Scientist: The target is the TlpA disulfide reductase family protein from Xanthocytophaga flavus.

Target sequence: MAPDFVQSDTAGRQVHLSDFKGKYVLVDFWASWCSPCRQESPYLVKAYQQFKNKNFTILSISLDKNATNWQKAITADKLTWTHVSDLNFWKNAVAVQYSVDSIPFNLLLDPAGKIIALNLRTDAIEETLKAVLK

Starting nanobody sequence: QVQLQESGGGLVQAGGSLRLSCAASGRTYKAYLTAWFRQTPGKEREFVAAITWRYGGKLYADSVKGRLTISRGNAKNTVSLQMNVLKPDDTAVYYCAAGRYAVITNPDYWGQGTQVTVSS

Predicted starting complex, target first:
Amino acid sequence: MAPDFVQSDTAGRQVHLSDFKGKYVLVDFWASWCSPCRQESPYLVKAYQQFKNKNFTILSISLDKNATNWQKAITADKLTWTHVSDLNFWKNAVAVQYSVDSIPFNLLLDPAGKIIALNLRTDAIEETLKAVLK
Amino acid sequence: QVQLQESGGGLVQAGGSLRLSCAASGRTYKAYLTAWFRQTPGKEREFVAAITWRYGGKLYADSVKGRLTISRGNAKNTVSLQMNVLKPDDTAVYYCAAGRYAVITNPDYWGQGTQVTVSS
Repeated sequence: MAPDFVQSDTAGRQVHLSDFKGKYVLVDFWASWCSPCRQESPYLVKAYQQFKNKNFTILSISLDKNATNWQKAITADKLTWTHVSDLNFWKNAVAVQYSVDSIPFNLLLDPAGKIIALNLRTDAIEETLKAVLK
Repeated sequence: QVQLQESGGGLVQAGGSLRLSCAASGRTYKAYLTAWFRQTPGKEREFVAAITWRYGGKLYADSVKGRLTISRGNAKNTVSLQMNVLKPDDTAVYYCAAGRYAVITNPDYWGQGTQVTVSS
């Protein structure tokens, strides 16, 4: 079971992981300064557009320190799902809680919040979602 | 078709260490995930740890955090599980599992298992 957490979105509103119960959620750890993360953006966008209407969403947690760089990267890479951060770089409370020591990293949760897959990259994102989602 | 062979199990005293290895053979596709599970008689298999092959992402069960380390082995197509500060509760058959996808709830392939016994 994935531990619950709370962080603020780009508008300052608090978002809890538990707000997403009932959906499959890809919990994504990234940063605007992380070149491999930026290279994954097109794959995440493709998967989101393909599966967002099949009880699926993405929740991205940013290890940025600078809110402007964070928001610019979201816009530039077309990351149109929910994004949260505490702007604490590698000391991001969720990244610490989940023992994330490298990015990009992600976890796929089922509607009950159980971790069912980890660290999907490139084409594996779509392939895994096809296998898991109906 | 993938075949998995575990090794490194045995008897050890509480507080001791063991290193398990999982060797994959016969694989003709890129695996995304290798995982360790364990099972005591009469219980369901319990997830222990997983590593994604290409990108190195790791996940551990809460019961083993800080004591067990999963890593790629030195030999080609191997994964290691370093087990430190072992407790009698760690006594189980340890299974290596692999998947074409990064799904940990339903791996595609399983090894035969290796017994780990931790005496008090």

Colleague: The structures are modeled, so every effect on binding is a prediction rather than a measurement.

Scientist: What comes of K to Y at position 58 in the nanobody's CDR2, numbering straight along the chain?

Colleague: The design is about as likely to bind, by the model, so the starting sequence remains the parent. Lysine only grazes the target's F105 and L118, whereas tyrosine rests against the target's D101 and hydrogen-bonds to it. The binder's Y32 also gains hydrogen bonds to the backbone of target N119 and R121. These additions bring no evident advantage.

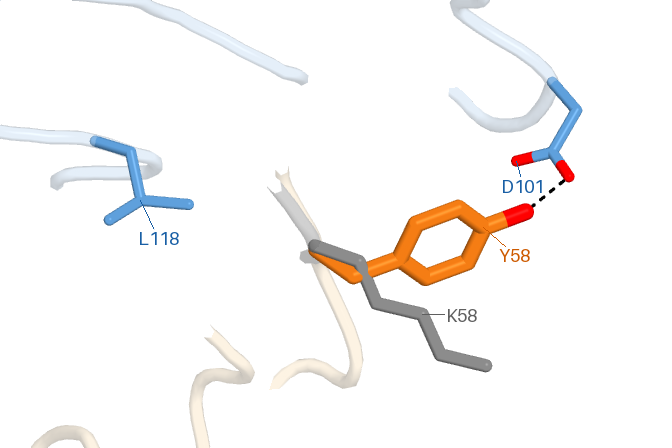
K to Y at position 58 near the target's D101 and L118, with the old side chain gray, the new one orange and target residues blue. Here and below, any dashes link polar atoms that lie close in one sampled model; the discussion ignores those that don't recur across predictions.

Scientist: And A to P at position 102, in CDR3?

Colleague: That is superior by the score and becomes the parent sequence. Proline keeps alanine's backbone hydrogen bond with the target's L118 and adds packing against target L120. Its ring restricts the backbone, so it may steady the loop in a suitable shape while supplying a small nonpolar surface.

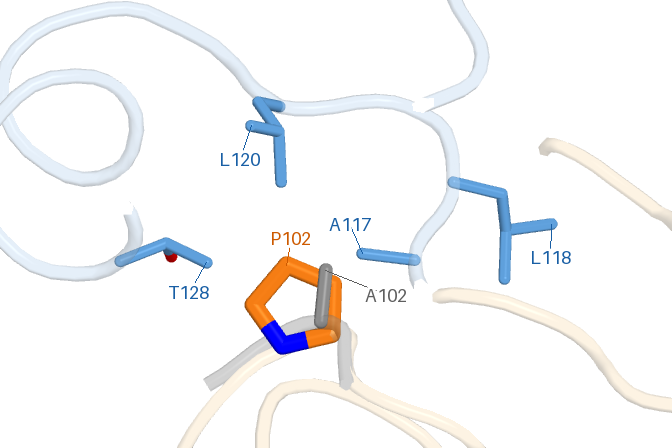
A to P at position 102, with the target's A117, L118, L120 and T128.

Scientist: What does G to A at position 57, in CDR2, do?

Colleague: The score is essentially level, and glycine stays. It only brushes the target's F105, L118 and N119, while alanine's methyl group settles against F105 and N119. However, the binder's T52 loses its hydrogen bond to N119, so the gain and loss may cancel.

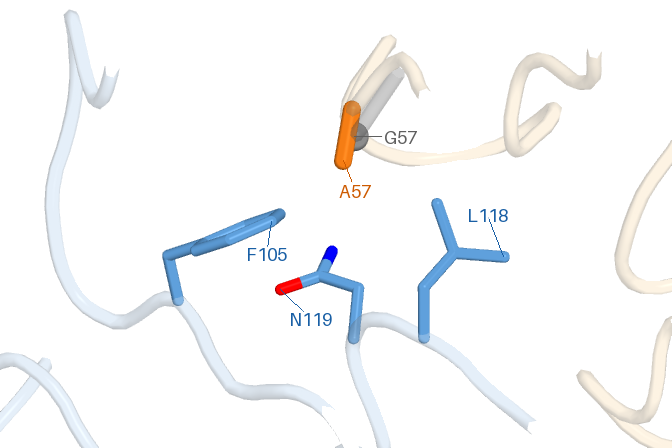
G to A at position 57, with the target's F105, L118 and N119.

Scientist: How about I to L at position 104, in CDR3?

Colleague: By the model it is less likely to bind, so isoleucine is retained. Both residues lie against the target's I115 and I116 and form a backbone hydrogen bond with I116. Leucine even reaches target L118, so the contacts don't explain the drop. Perhaps isoleucine, which branches next to the backbone, better supports the extended shape this pairing needs.

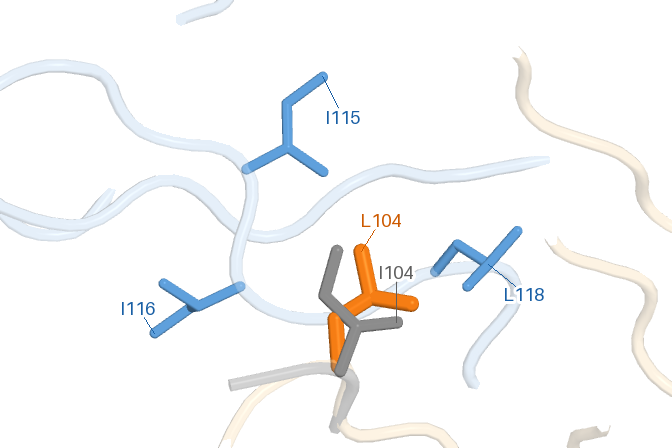
I to L at position 104, with the target's I115, I116 and L118.

Scientist: Suppose we change P to Y at position 102.

Colleague: The result is inferior by the score, and proline stays. Tyrosine preserves the backbone bond to target L118 and the packing on L120, and extends to A124 on a target helix. Since alanine also trails proline here, I infer that backbone restraint matters more than reach.

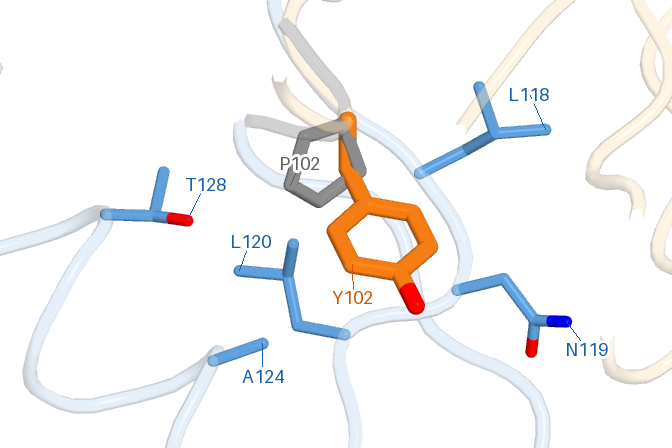
P to Y at position 102, with the target's L118, N119, L120, A124 and T128.

Scientist: What about K to R at position 58?

Colleague: The predicted chance of binding hardly moves, so we keep lysine. Arginine trades the faint contacts with target F105 and L118 for a salt bridge with target D101. Neither tyrosine nor arginine profits from reaching that aspartate, possibly because pairing with it barely repays the cost of displacing water.

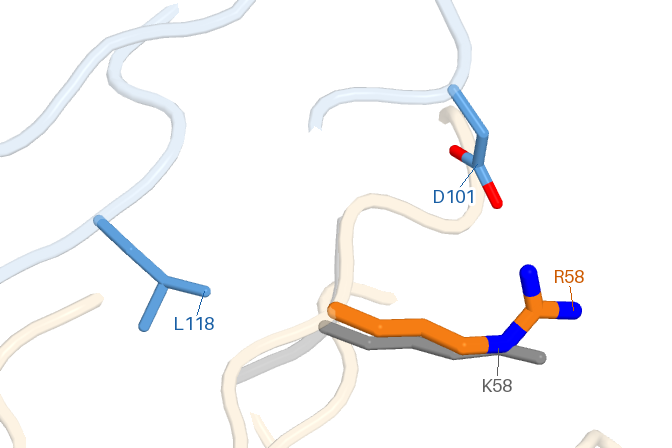
K to R at position 58, with the target's D101 and L118.

Scientist: How does T to I at position 105, in CDR3, fare?

Colleague: This design is less likely to bind, by the model, and is set aside. Threonine and isoleucine both rest on the target's I116, so the contacts offer no explanation. Replacing a hydroxyl with more hydrocarbon may simply leave extra nonpolar surface facing water.

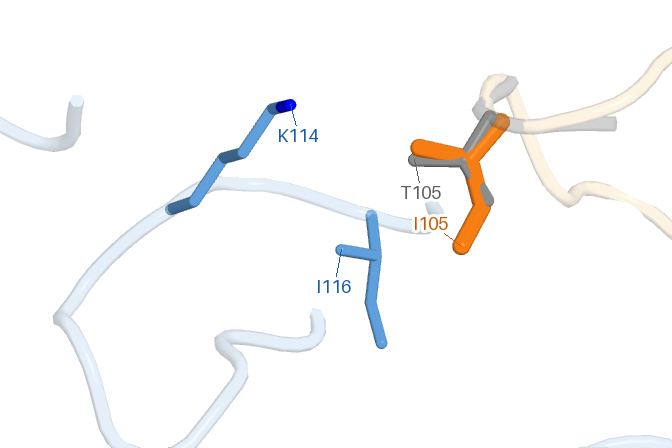
T to I at position 105, with the target's K114 and I116.

Scientist: And Y to L at position 101, also in CDR3?

Colleague: By the score it is superior, and leucine enters the parent sequence. Tyrosine touches the target's E127 in the starting design, but has no stable contact once the binder carries P102. Leucine does lie against E127. It may fit beside that helix more easily than a broad aromatic ring.

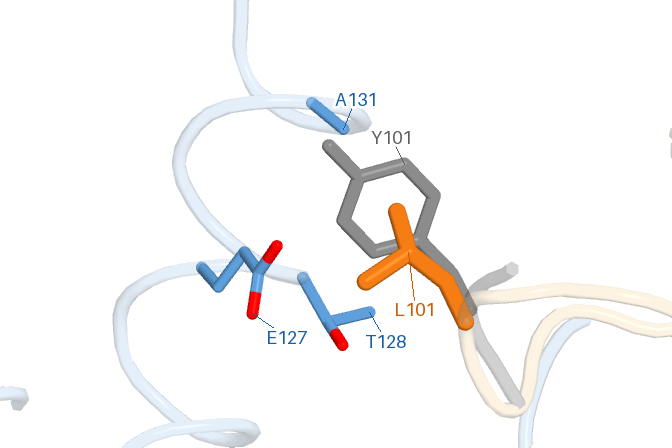
Y to L at position 101, with the target's E127, T128 and A131.

Scientist: What follows from L to R at position 101?

Colleague: The model finds it more likely to bind, making this the new parent sequence. Arginine gives up the packing on target E127 and merely skims A131, with no salt bridge evident. Elsewhere, binder Y32 gains hydrogen bonds to the backbone of target N119 and R121, and binder A50 meets target L118. The benefit could be indirect, although those Y32 bonds also appear with tyrosine at binder position 58 without helping. A flexible, charged side chain may also suit a spot left largely in water.

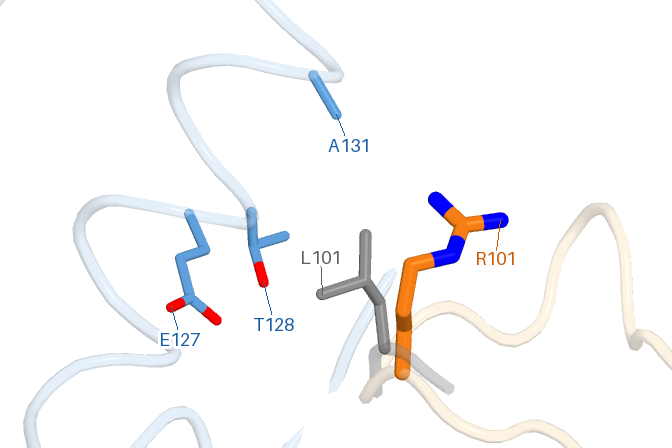
L to R at position 101, with the target's E127, T128 and A131.

Scientist: What happens with T to V at position 34, in CDR1?

Colleague: It is neither superior nor inferior by the score, so threonine remains. The two are similar in shape, and neither makes lasting contact with the target. Binder A50, L59 and I104 lose their packing on target L118, L107 and I115, respectively, apparently at little cost.

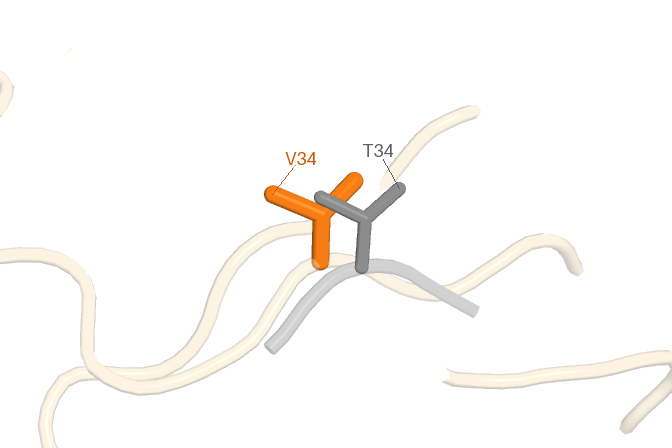
T to V at position 34, with no target residue close enough to be drawn.

Scientist: And G to Q at position 57?

Colleague: That design is far less likely to bind, by the model, and glycine stays. Where glycine hardly reaches the target, glutamine presses on its F105 and N119 and hydrogen-bonds to its S102, N119 and the backbone of P104. Meanwhile, binder T52 loses its bond to N119, and binder A50 and P102 lose their packing on target L118 and T128. With alanine tolerated, the likely problem is bulk: a long side chain may make its own contacts while unseating its neighbors.

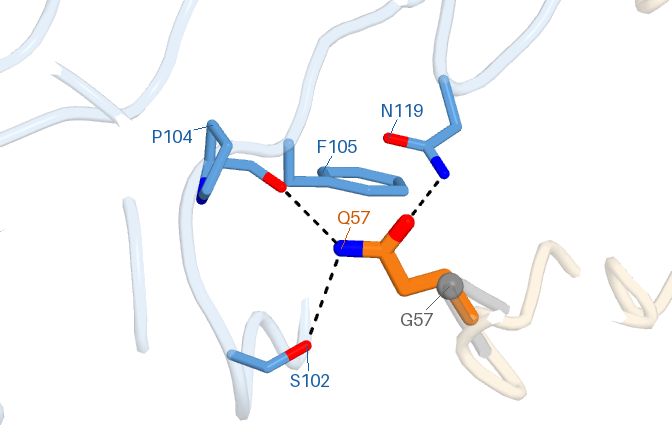
G to Q at position 57, with the target's S102, P104, F105 and N119.

Scientist: Where does I to Q at position 104 leave us?

Colleague: With a design far inferior by the score, so the parent sequence stands. The model cannot place this binder reliably, so there are no new contacts to describe. Isoleucine's partners, target I115 and I116, are hydrophobic, and a polar amide probably suits them poorly. Given that leucine falls short too, both shape and nonpolar character seem to matter.

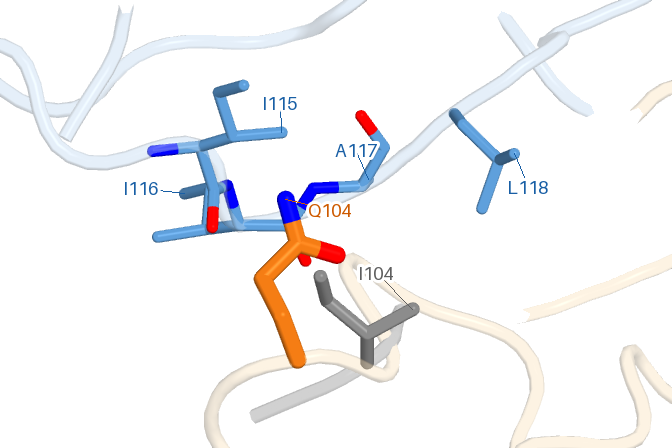
I to Q at position 104, laid onto the parent's pose, with the target's I115, I116, A117 and L118.

Scientist: What about Y to W at position 55, in CDR2?

Colleague: The model sees no real difference in the likelihood of binding, and tyrosine is kept. Either ring lies against the target's R121. Aromatic faces pair well with arginine, but the larger ring finds no additional partner.

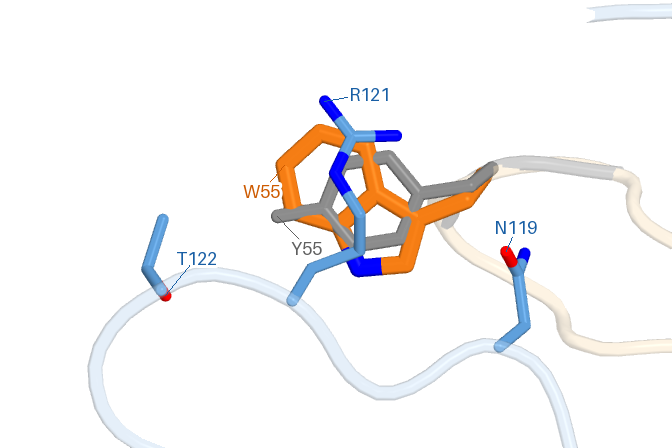
Y to W at position 55, with the target's N119, R121 and T122.

Scientist: And Y to S at position 32, in CDR1?

Colleague: Binding is less likely, by the model, so we hold on to tyrosine. It hydrogen-bonds to the backbone of target N119 and R121 and rests on A124, whereas serine keeps no dependable contact and is presumably too short. Binder L33 and R101 pick up packing on target L118 and A131, but binder A50 and P102 lose theirs on target L118 and T128.

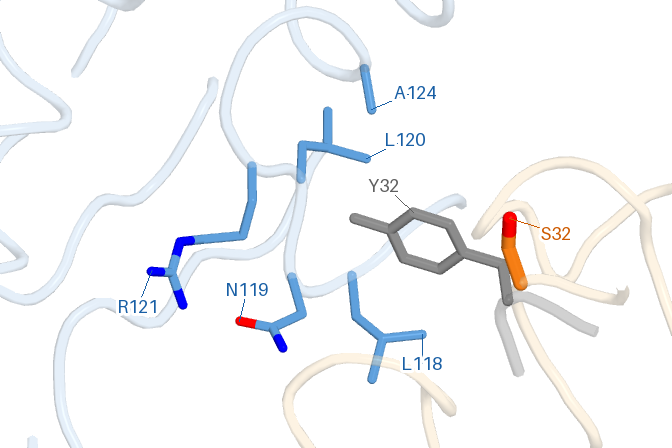
Y to S at position 32, with the target's L118, N119, L120, R121 and A124.

Scientist: How does Y to D at position 55 compare?

Colleague: It comes out about even by the score, leaving the parent sequence unchanged. Aspartate replaces the ring's packing on target R121 with a salt bridge. Binder R54 now also lies against R121, bringing like charges together, and binder A50 loses contact with target L118. These effects may offset the bridge, or this position may simply be permissive.

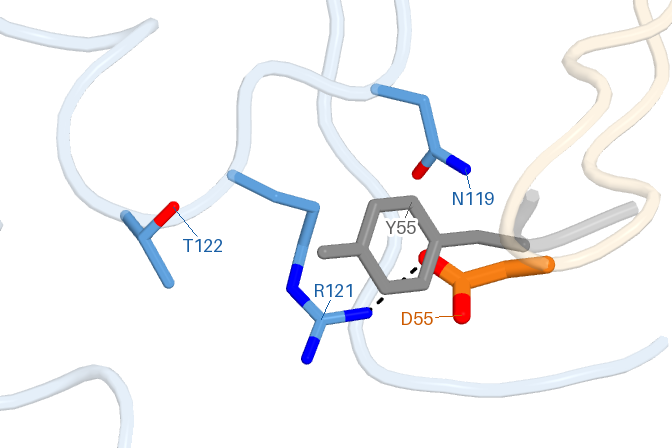
Y to D at position 55, with the target's N119, R121 and T122.

Scientist: What does T to M at position 52, in CDR2, give?

Colleague: A design far inferior by the score, so threonine stays. Methionine still lies against target L118 and N119 but lacks threonine's hydrogen bond to N119. Binder Y32 loses its bond to the R121 backbone and its packing on A124, and binder A50 leaves L118. New contacts form from binder G56, L59 and D62 to target N119, L118 and P3, respectively. The T52 bond also vanishes harmlessly with alanine at position 57, so I suspect the longer side chain shifts the whole fit.

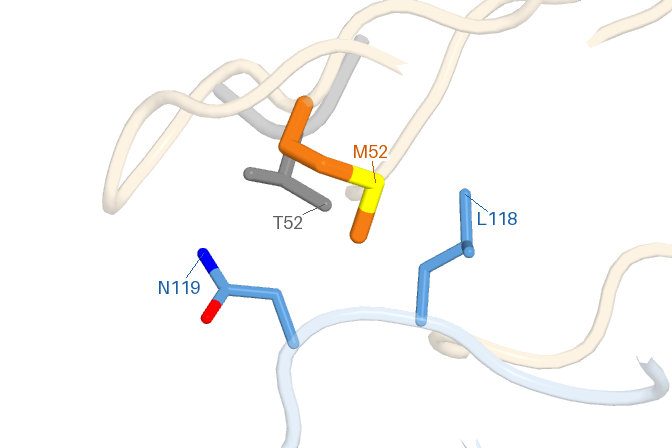
T to M at position 52, with the target's L118 and N119.

Scientist: Which design is best overall?

Colleague: The one carrying A to P at position 102 and Y to R at position 101, reached by way of leucine. By the model it is far more likely to bind than the starting sequence, and its interface is predicted with confidence.

Final sequence: QVQLQESGGGLVQAGGSLRLSCAASGRTYKAYLTAWFRQTPGKEREFVAAITWRYGGKLYADSVKGRLTISRGNAKNTVSLQMNVLKPDDTAVYYCAAGRRPVITNPDYWGQGTQVTVSS

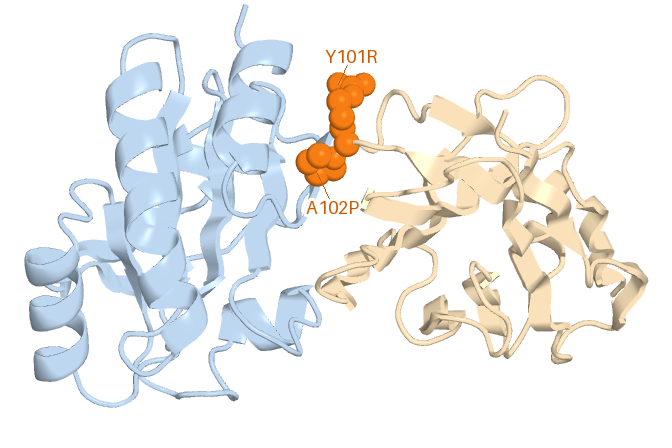
The final complex, with the target pale blue, the binder pale orange and side chains that differ from the start as orange spheres.

Scientist: So what does this target want from a binder?

Colleague: The predictions favor a close fit along the target's stretch from I115 to R121. In the binder's CDR3, proline at 102 and isoleucine at 104 pair with the backbone of target L118 and I116 and supply nonpolar packing. Threonine is preferred to isoleucine at 105, and arginine does best of those tried at 101, despite little direct contact. Binder position 32 favors tyrosine's reach to the target backbone, 52 a compact threonine beside target N119, and 57 glycine or alanine. Binder positions 34, 55 and 58 tolerate the changes tried, while binder A50, L59 and K65 make contacts but are untested.

The predictions argue against long side chains at binder positions 52 and 57, a polar residue at 104, a large ring at 102 and a short residue at 32. An extra hydrogen bond or salt bridge is not enough by itself, especially when it disturbs the surrounding fit.